# Point mutations in a nanobody modelled against a BrnT family toxin

The starting design is a 117-residue nanobody (VHH) that the prediction cannot place reliably on its target, a BrnT family toxin from a Candidatus Woesearchaeota archaeon. All structures here are predicted, and each verdict on binding is computed from them rather than measured.

Target sequence: MKFDIIRIDPLTERKIYEKHNILTKEIILVLKENRPIFKKVGGDQIIAIGLYNRYITIFFRYNPKKKQATITTAYPSDKKQIKYYKKIRM

Starting nanobody: QVQLVESGGGLVQAGDSLRLSCAASGRTFNIIRMGWFRQAPGKERERVASIDIFTESTDYADSVKGRFTISRDNAKRTLYLQMNTLKPEDTAVYYCAAKKPYEDWYWGQGTQVTVSS

Structure prediction before any mutation:
Amino acid sequence: MKFDIIRIDPLTERKIYEKHNILTKEIILVLKENRPIFKKVGGDQIIAIGLYNRYITIFFRYNPKKKQATITTAYPSDKKQIKYYKKIRM
Amino acid sequence: QVQLVESGGGLVQAGDSLRLSCAASGRTFNIIRMGWFRQAPGKERERVASIDIFTESTDYADSVKGRFTISRDNAKRTLYLQMNTLKPEDTAVYYCAAKKPYEDWYWGQGTQVTVSS
Repeated sequence: MKFDIIRIDPLTERKIYEKHNILTKEIILVLKENRPIFKKVGGDQIIAIGLYNRYITIFFRYNPKKKQATITTAYPSDKKQIKYYKKIRM
Repeated sequence: QVQLVESGGGLVQAGDSLRLSCAASGRTFNIIRMGWFRQAPGKERERVASIDIFTESTDYADSVKGRFTISRDNAKRTLYLQMNTLKPEDTAVYYCAAKKPYEDWYWGQGTQVTVSS
């Protein structure tokens, strides 16, 4: 999956940091670099799980014409998600 | 706010099958898990089945294992519960539920399932 634009609303960015201690930099690196697993989950919504310092799960809406992701939330991945990632990427 | 609307409940005979549907609308982003819960008169609401949206891992109450199957249609944002070999003790109001990170479950209004002998 390719990304030309990654957007996050300032309120969402602050909420993710305050609730989950996740920086937007980590979200961008997971999406663009570290071989994340993507899954479509309805409409234009996609979930990614990937590793940068720790496993994080990212929800975003994707516009394929603009190659644009709009981040809606992110949080530390749970044990089942990490196990799933390792099964697919190992 | 996410809105959940159940359908497919009704009156059936013991041994019959029934399929429940739940349509999700409104603020449907960030849902990490969906499930079916039920509440019989005078009892607490109990989890029947759940599905993780990312891993698709399922979990079932012991009383329904082997008889009920939860599934999801990603394109339609619809959750299903296939209920086979129904028993009178399955009689309850069935609720669709959705979980978002760090929030309590969101609930539908429920659909009545009645299983008679």

Residues are numbered sequentially along each chain, not by an antibody scheme. Each variant is made from and compared with the parent, the best design up to that point.

## Phe29Ile

Replacing Phe29 in CDR1 with isoleucine is predicted to improve binding. The nanobody now takes a defined position, with Ile29 against target Thr72. A smaller aliphatic side chain may let the loop settle more easily, although the parent offers no dependable contacts for comparison. This variant becomes the parent.

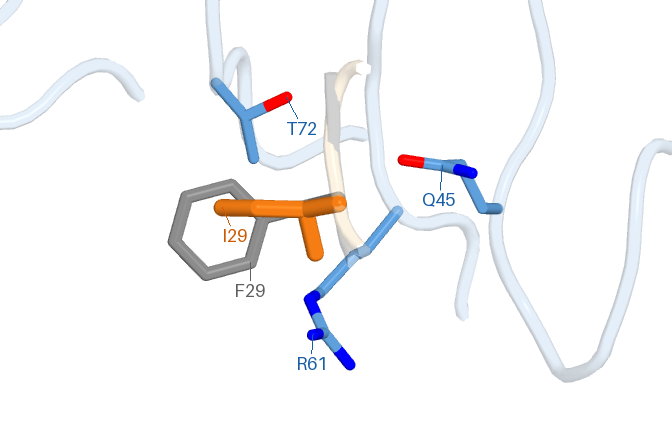
Phe29Ile, with the old side chain in gray, the new one in orange and target Gln45, Arg61 and Thr72 in blue. Each close-up shows one of several predicted models, with close polar atoms joined by dashes; some don't hold up in repeat predictions, and the text doesn't count them.

## Thr55Ala

The CDR2 mutation Thr55Ala is predicted to be harmful. Thr55 rests against target Gln81 and Tyr84, both in a helix, whereas alanine reaches only Tyr84. Binder Ile32 gains a contact with target Tyr75, but this apparently does not make up for the shorter side chain. Thr55 stays.

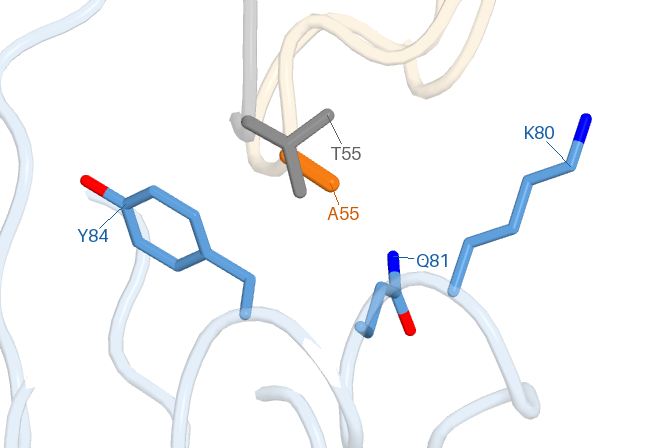
Thr55Ala beside target Lys80, Gln81 and Tyr84.

## Arg33Lys

Arg33Lys, in CDR1, is predicted to be neutral. The arginine forms a salt bridge with target Asp78, while the lysine keeps the positive charge but finds no lasting partner on the target. This suggests that the bridge contributes little from this position. The parent is unchanged.

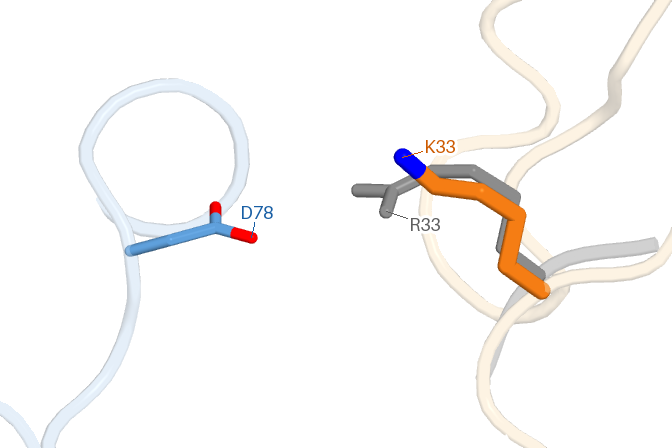
Arg33Lys with target Asp78.

## Ile32Lys

With lysine in place of Ile32 in CDR1, the nanobody is predicted to bind more tightly. The isoleucine lies against target Phe59, whereas the lysine only grazes Phe59 and target Tyr75, so the contacts do not explain the gain. A flexible chain with a charged tip may be better suited to a partly exposed site. Lys32 is carried forward.

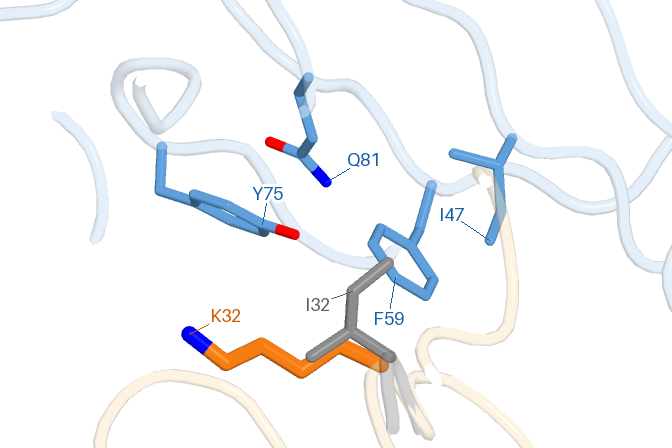
Ile32Lys among target Ile47, Phe59, Tyr75 and Gln81.

## Asn30Asp

Changing Asn30 in CDR1 to aspartate is predicted to impair binding. The asparagine hydrogen-bonds to both the side chain and the backbone of target Thr72, and sits against target Phe59, Thr72 and Thr73. Aspartate keeps much of this, along with a main-chain hydrogen bond to target Gln45, but loses the packing on Thr72 and the bond to its backbone. A likely reason is that an amide can donate a hydrogen bond, while a carboxylate of the same size can only accept. Asn30 is retained.

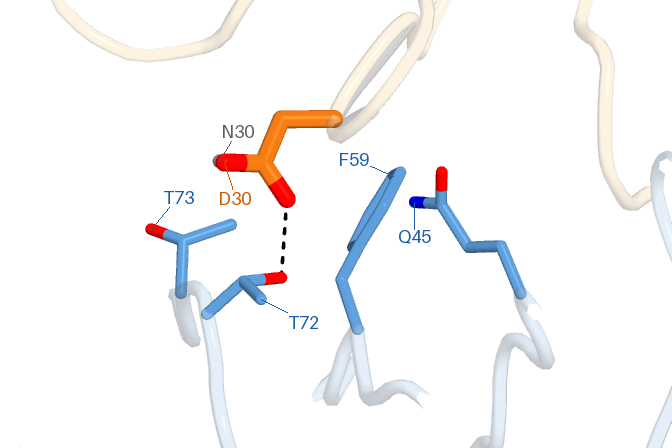
Asn30Asp with target Gln45, Phe59, Thr72 and Thr73.

## Phe54Leu

The CDR2 variant Phe54Leu outperforms the parent in silico. Phe54 occupies a largely hydrophobic patch formed by target Ile37, Lys39, Ile47, Ile49 and Tyr84. Leucine preserves a backbone hydrogen bond to Lys39 and the contacts with Ile47, Ile49 and Tyr84, and trades packing on Ile37 and Lys39 for target Gln81.

Its neighbours also engage: binder Ile53 meets target Ile47, and binder Glu56 meets target Lys39, although binder Asn30 leaves target Phe59. The smaller side chain seems to let CDR2 seat more closely while still covering the patch. Leu54 joins the parent.

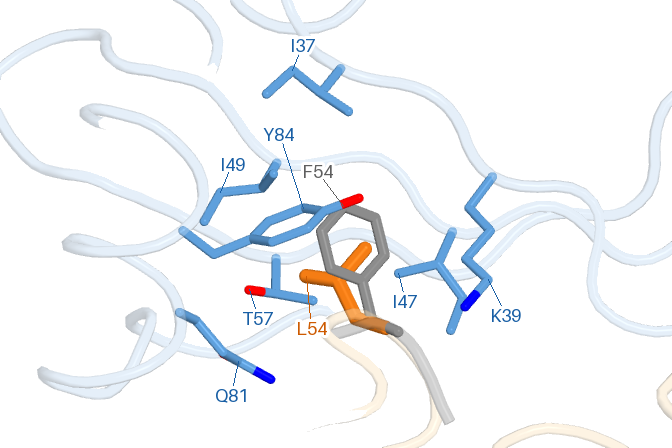
Phe54Leu surrounded by target Ile37, Lys39, Ile47, Ile49, Gln81 and Tyr84.

## Asp52Tyr

Asp52Tyr, in CDR2, is predicted to be strongly deleterious. Asp52 hydrogen-bonds to target Gln81, despite lying near the like charge of target Asp78. Tyrosine removes that possible repulsion, but the variant can no longer be placed on the target with confidence. The ring may be too bulky here, or the small polar side chain may help shape the loop. The mutation is discarded.

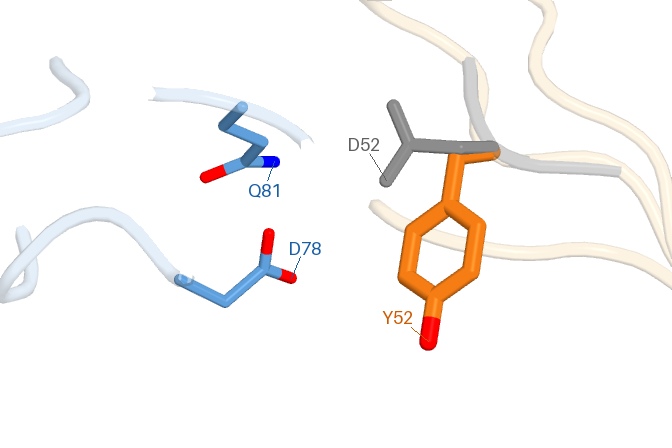
Asp52Tyr laid onto the parent's pose, with target Asp78 and Gln81.

## Ile29Phe

Restoring phenylalanine at CDR1 position 29 gives a variant predicted to bind much more weakly. Ile29 now only brushes target Gln45 and Arg61, and Phe29 does the same. The contacts therefore leave the large loss unexplained, although an effect on loop conformation is possible. The parent keeps Ile29.

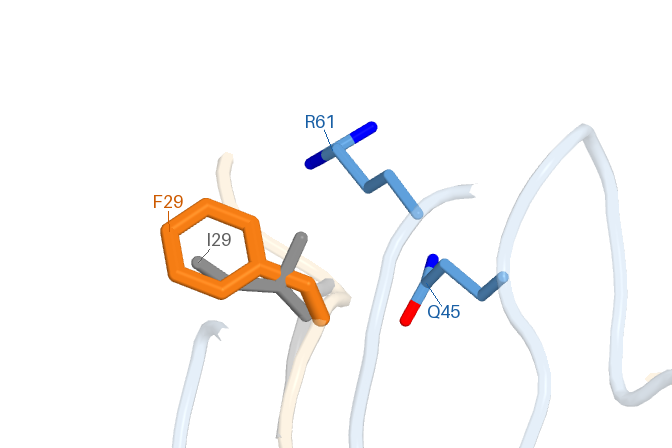
Ile29Phe near target Gln45 and Arg61.

## Asn30His

Histidine in place of Asn30 in CDR1 is predicted to impair binding severely. It retains the asparagine's hydrogen bonds to target Thr72 and its packing on Thr72 and Thr73, and adds a contact with target Phe59. Elsewhere, binder Lys32 gains a salt bridge with target Asp78, but binder Arg27 approaches target Arg61 and binder Arg33 approaches target Lys80. Accommodating the larger ring may shift CDR1 enough to bring these positive charges together. Asn30 remains.

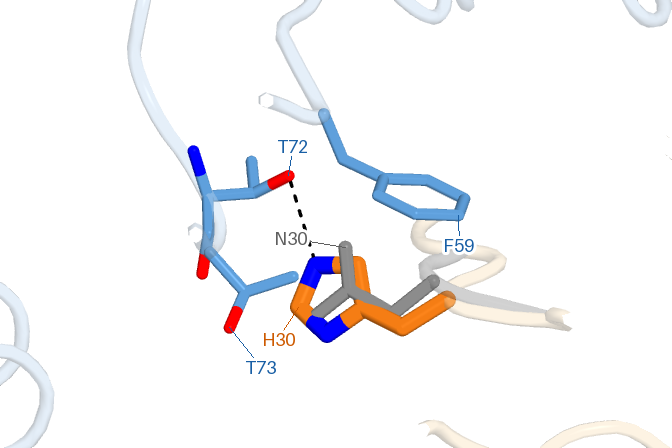
Asn30His against target Phe59, Thr72 and Thr73.

## Leu54Ile

Leu54Ile, in CDR2, underperforms in silico by a wide margin. Isoleucine keeps the backbone hydrogen bond to target Lys39 and the contact with target Ile47, but exchanges target Ile49, Gln81 and Tyr84 for Phe59. Binder Ile53 and Glu56 lose their packing on target Ile47 and Lys39, respectively, and framework Arg72 of the binder loses its hydrogen bond to the backbone of target Val41. Since the two side chains are isomers, shape is the likely cause: branching next to the backbone appears to unseat the loop. Leu54 is kept.

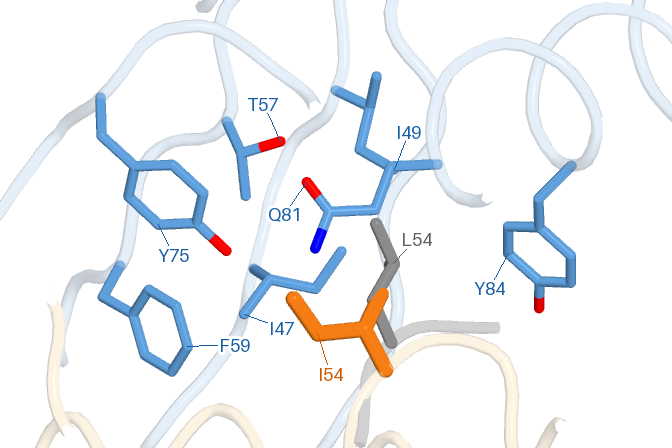
Leu54Ile with target Ile47, Ile49, Phe59, Gln81 and Tyr84.

## Asp52Ile

Isoleucine at CDR2 position 52 is predicted to be very harmful. It cannot make the aspartate's hydrogen bond to target Gln81, and no dependable binding arrangement emerges. Together with the tyrosine result, this suggests that a small polar residue matters more here than relief from the nearby charge of target Asp78, though neither variant separates size from polarity. Asp52 stays.

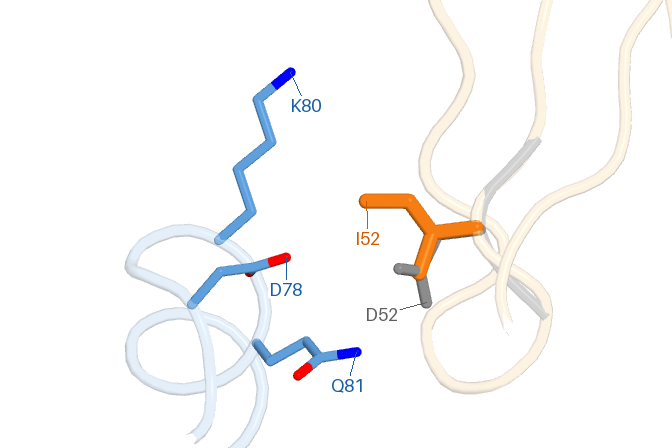
Asp52Ile superimposed on the parent's pose, with target Asp78, Lys80 and Gln81.

## Thr55Asn

The CDR2 variant Thr55Asn is predicted to bind far more weakly. The nanobody adopts a different pose, in which Asn55 has no consistent contact to replace the threonine's packing on target Gln81 and Tyr84. As alanine also falls short, the compact, branched shape of threonine probably matters against this helix. The variant is dropped.

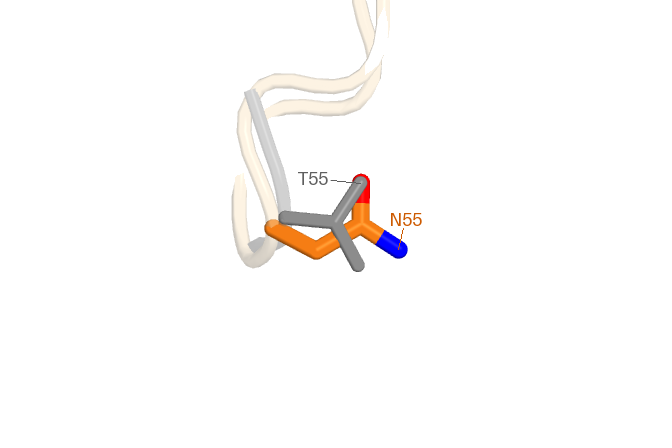
Thr55Asn, with the parent laid onto the new pose and no target residue close enough to be drawn.

## Arg33Glu

Reversing a CDR1 charge with Arg33Glu is predicted to be beneficial. In this parent Arg33 no longer holds a stable contact with the target, and Glu33 makes none either. However, the adjacent binder Lys32 gains a salt bridge with target Asp78. The effect thus looks indirect: glutamate may help orient Lys32 or suit the positive charge of target Lys80, in a way the charge-conserving Arg33Lys would not. Glu33 is carried forward.

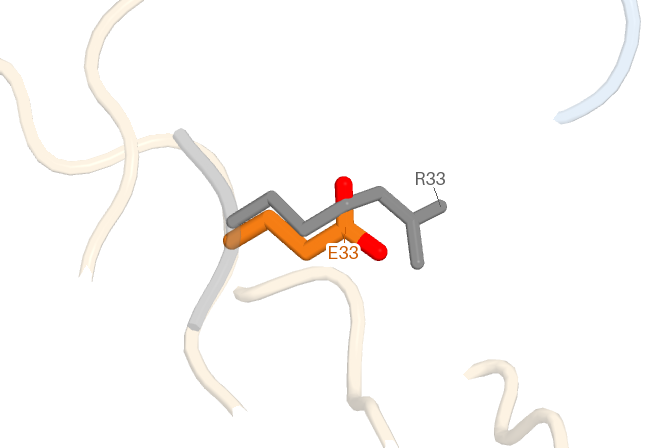
Arg33Glu, with no target residue near enough to be shown.

## Ile29Phe in the Glu33 background

In the new parent, the CDR1 mutation Ile29Phe is predicted to be harmless. Ile29 leans on target Gln45, and the phenylalanine ring reaches both Gln45 and target Arg61. The same mutation carries a large predicted penalty alongside binder Arg33, so its effect appears to depend on the rest of the loop. With no clear gain, Ile29 is retained.

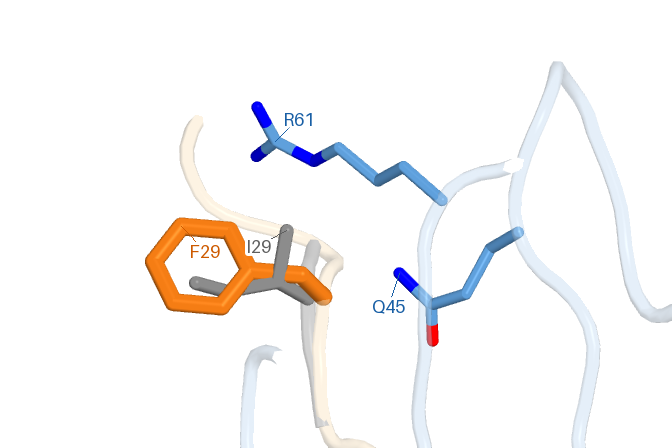
Ile29Phe beside target Gln45 and Arg61.

## Lys32Thr

Lys32Thr, in CDR1, is predicted to be highly deleterious. Lys32 lies along target Tyr75 and pairs its charge with target Asp78. Threonine touches Tyr75 and target Phe59 but cannot form the salt bridge. Binder Asn30 gains a backbone hydrogen bond to target Gln45 and a contact with Phe59, while binder Ile53 loses target Ile47. Lysine thus fares better than both isoleucine and threonine, which suggests that length and positive charge suit this site more than a short, branched side chain does. Lys32 stays.

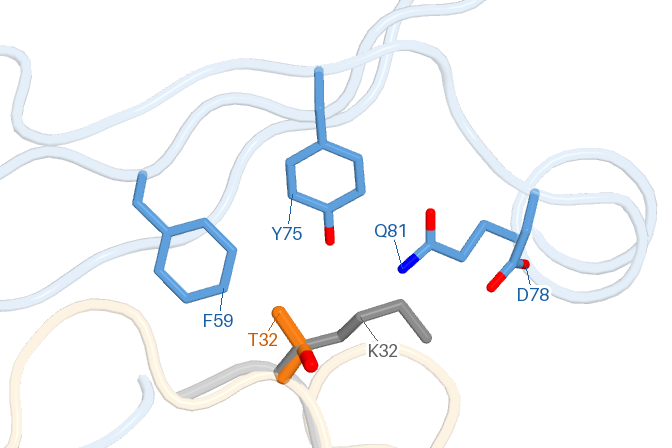
Lys32Thr with target Phe59, Tyr75, Asp78 and Gln81.

## Tyr102His

Predicted binding is essentially unchanged by Tyr102His in CDR3. The tyrosine rests on target His20 and Tyr75. Histidine gives up Tyr75 but stays against His20 and hydrogen-bonds to it, while binder Asn30 gains a backbone hydrogen bond to target Gln45. The polar gains may offset the lost packing. The parent keeps Tyr102.

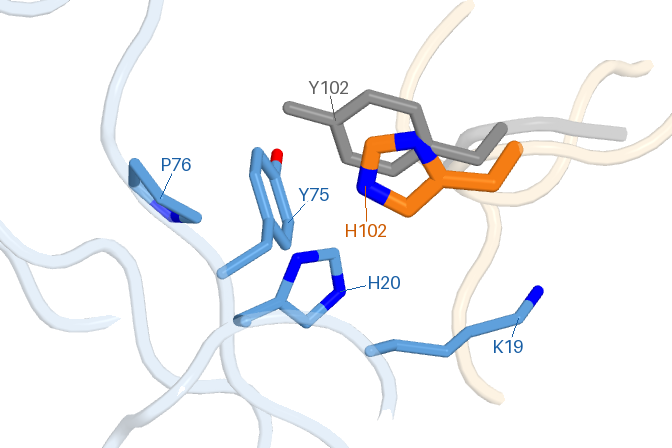
Tyr102His near target Lys19, His20, Tyr75 and Pro76.

## Ile29Gln

The CDR1 variant Ile29Gln performs about as well as the parent in silico. Glutamine replaces packing on target Gln45 with a hydrogen bond to target Arg61. Binder Asn30 gains a backbone hydrogen bond to Gln45, and binder Lys32 and Pro101 pick up target Phe59 and Thr73, respectively. In return, Lys32 loses its salt bridge with target Asp78, and binder Arg72 its bond to the backbone of target Val41. These changes appear to cancel, and the mutation is not adopted.

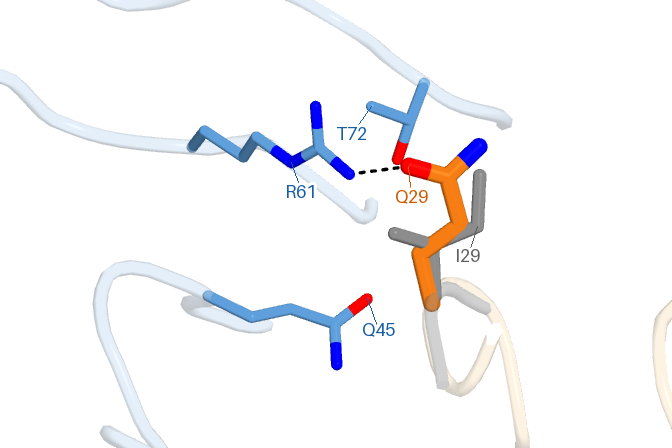
Ile29Gln with target Gln45, Arg61 and Thr72.

## Phe29Ile, Ile32Lys, Arg33Glu and Phe54Leu combined

The best design overall is the Arg33Glu variant, which also carries Phe29Ile, Ile32Lys and Phe54Leu. It is predicted to bind far more tightly than the starting nanobody, and its interface is modelled with confidence.

Final nanobody: QVQLVESGGGLVQAGDSLRLSCAASGRTINIKEMGWFRQAPGKERERVASIDILTESTDYADSVKGRFTISRDNAKRTLYLQMNTLKPEDTAVYYCAAKKPYEDWYWGQGTQVTVSS

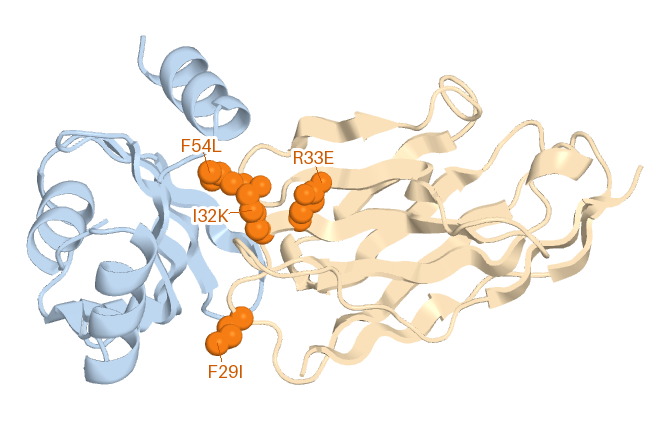
The whole final complex, with the target in pale blue, the binder in pale orange and the side chains that differ from the start as orange spheres.

## What the predictions favor against this target

In CDR2, the predictions favor leucine at position 54, where it spans target Ile47, Ile49, Gln81 and Tyr84, with threonine at 55 against the same helix. Position 52 appears to need a small polar residue, and the final Asp52 lies against target Lys80. In CDR1, they favor the neutral amide of Asn30 for hydrogen bonding to target Thr72, and a long, positive side chain at 32 that reaches target Tyr75 and Asp78. Glutamate is preferred at 33 even without a direct contact.

Other contacts in the final model are untested by mutation. Binder Ile53 covers target Val41 and Ile47, binder Glu56 forms a salt bridge with target Lys39, and binder Pro101 meets target Tyr75. The binder's framework also takes part, with Arg72, Asn74 and Arg77 gathered around target Val41 and Gly42.

Binder position 102 accepts tyrosine or histidine, and position 29 accepts isoleucine, glutamine or phenylalanine in the final background, although phenylalanine is disfavored in earlier ones. The predictions argue against larger, hydrophobic residues at 52, isoleucine or phenylalanine at 54, alanine or asparagine at 55, aspartate or histidine at 30, and short, branched residues at 32.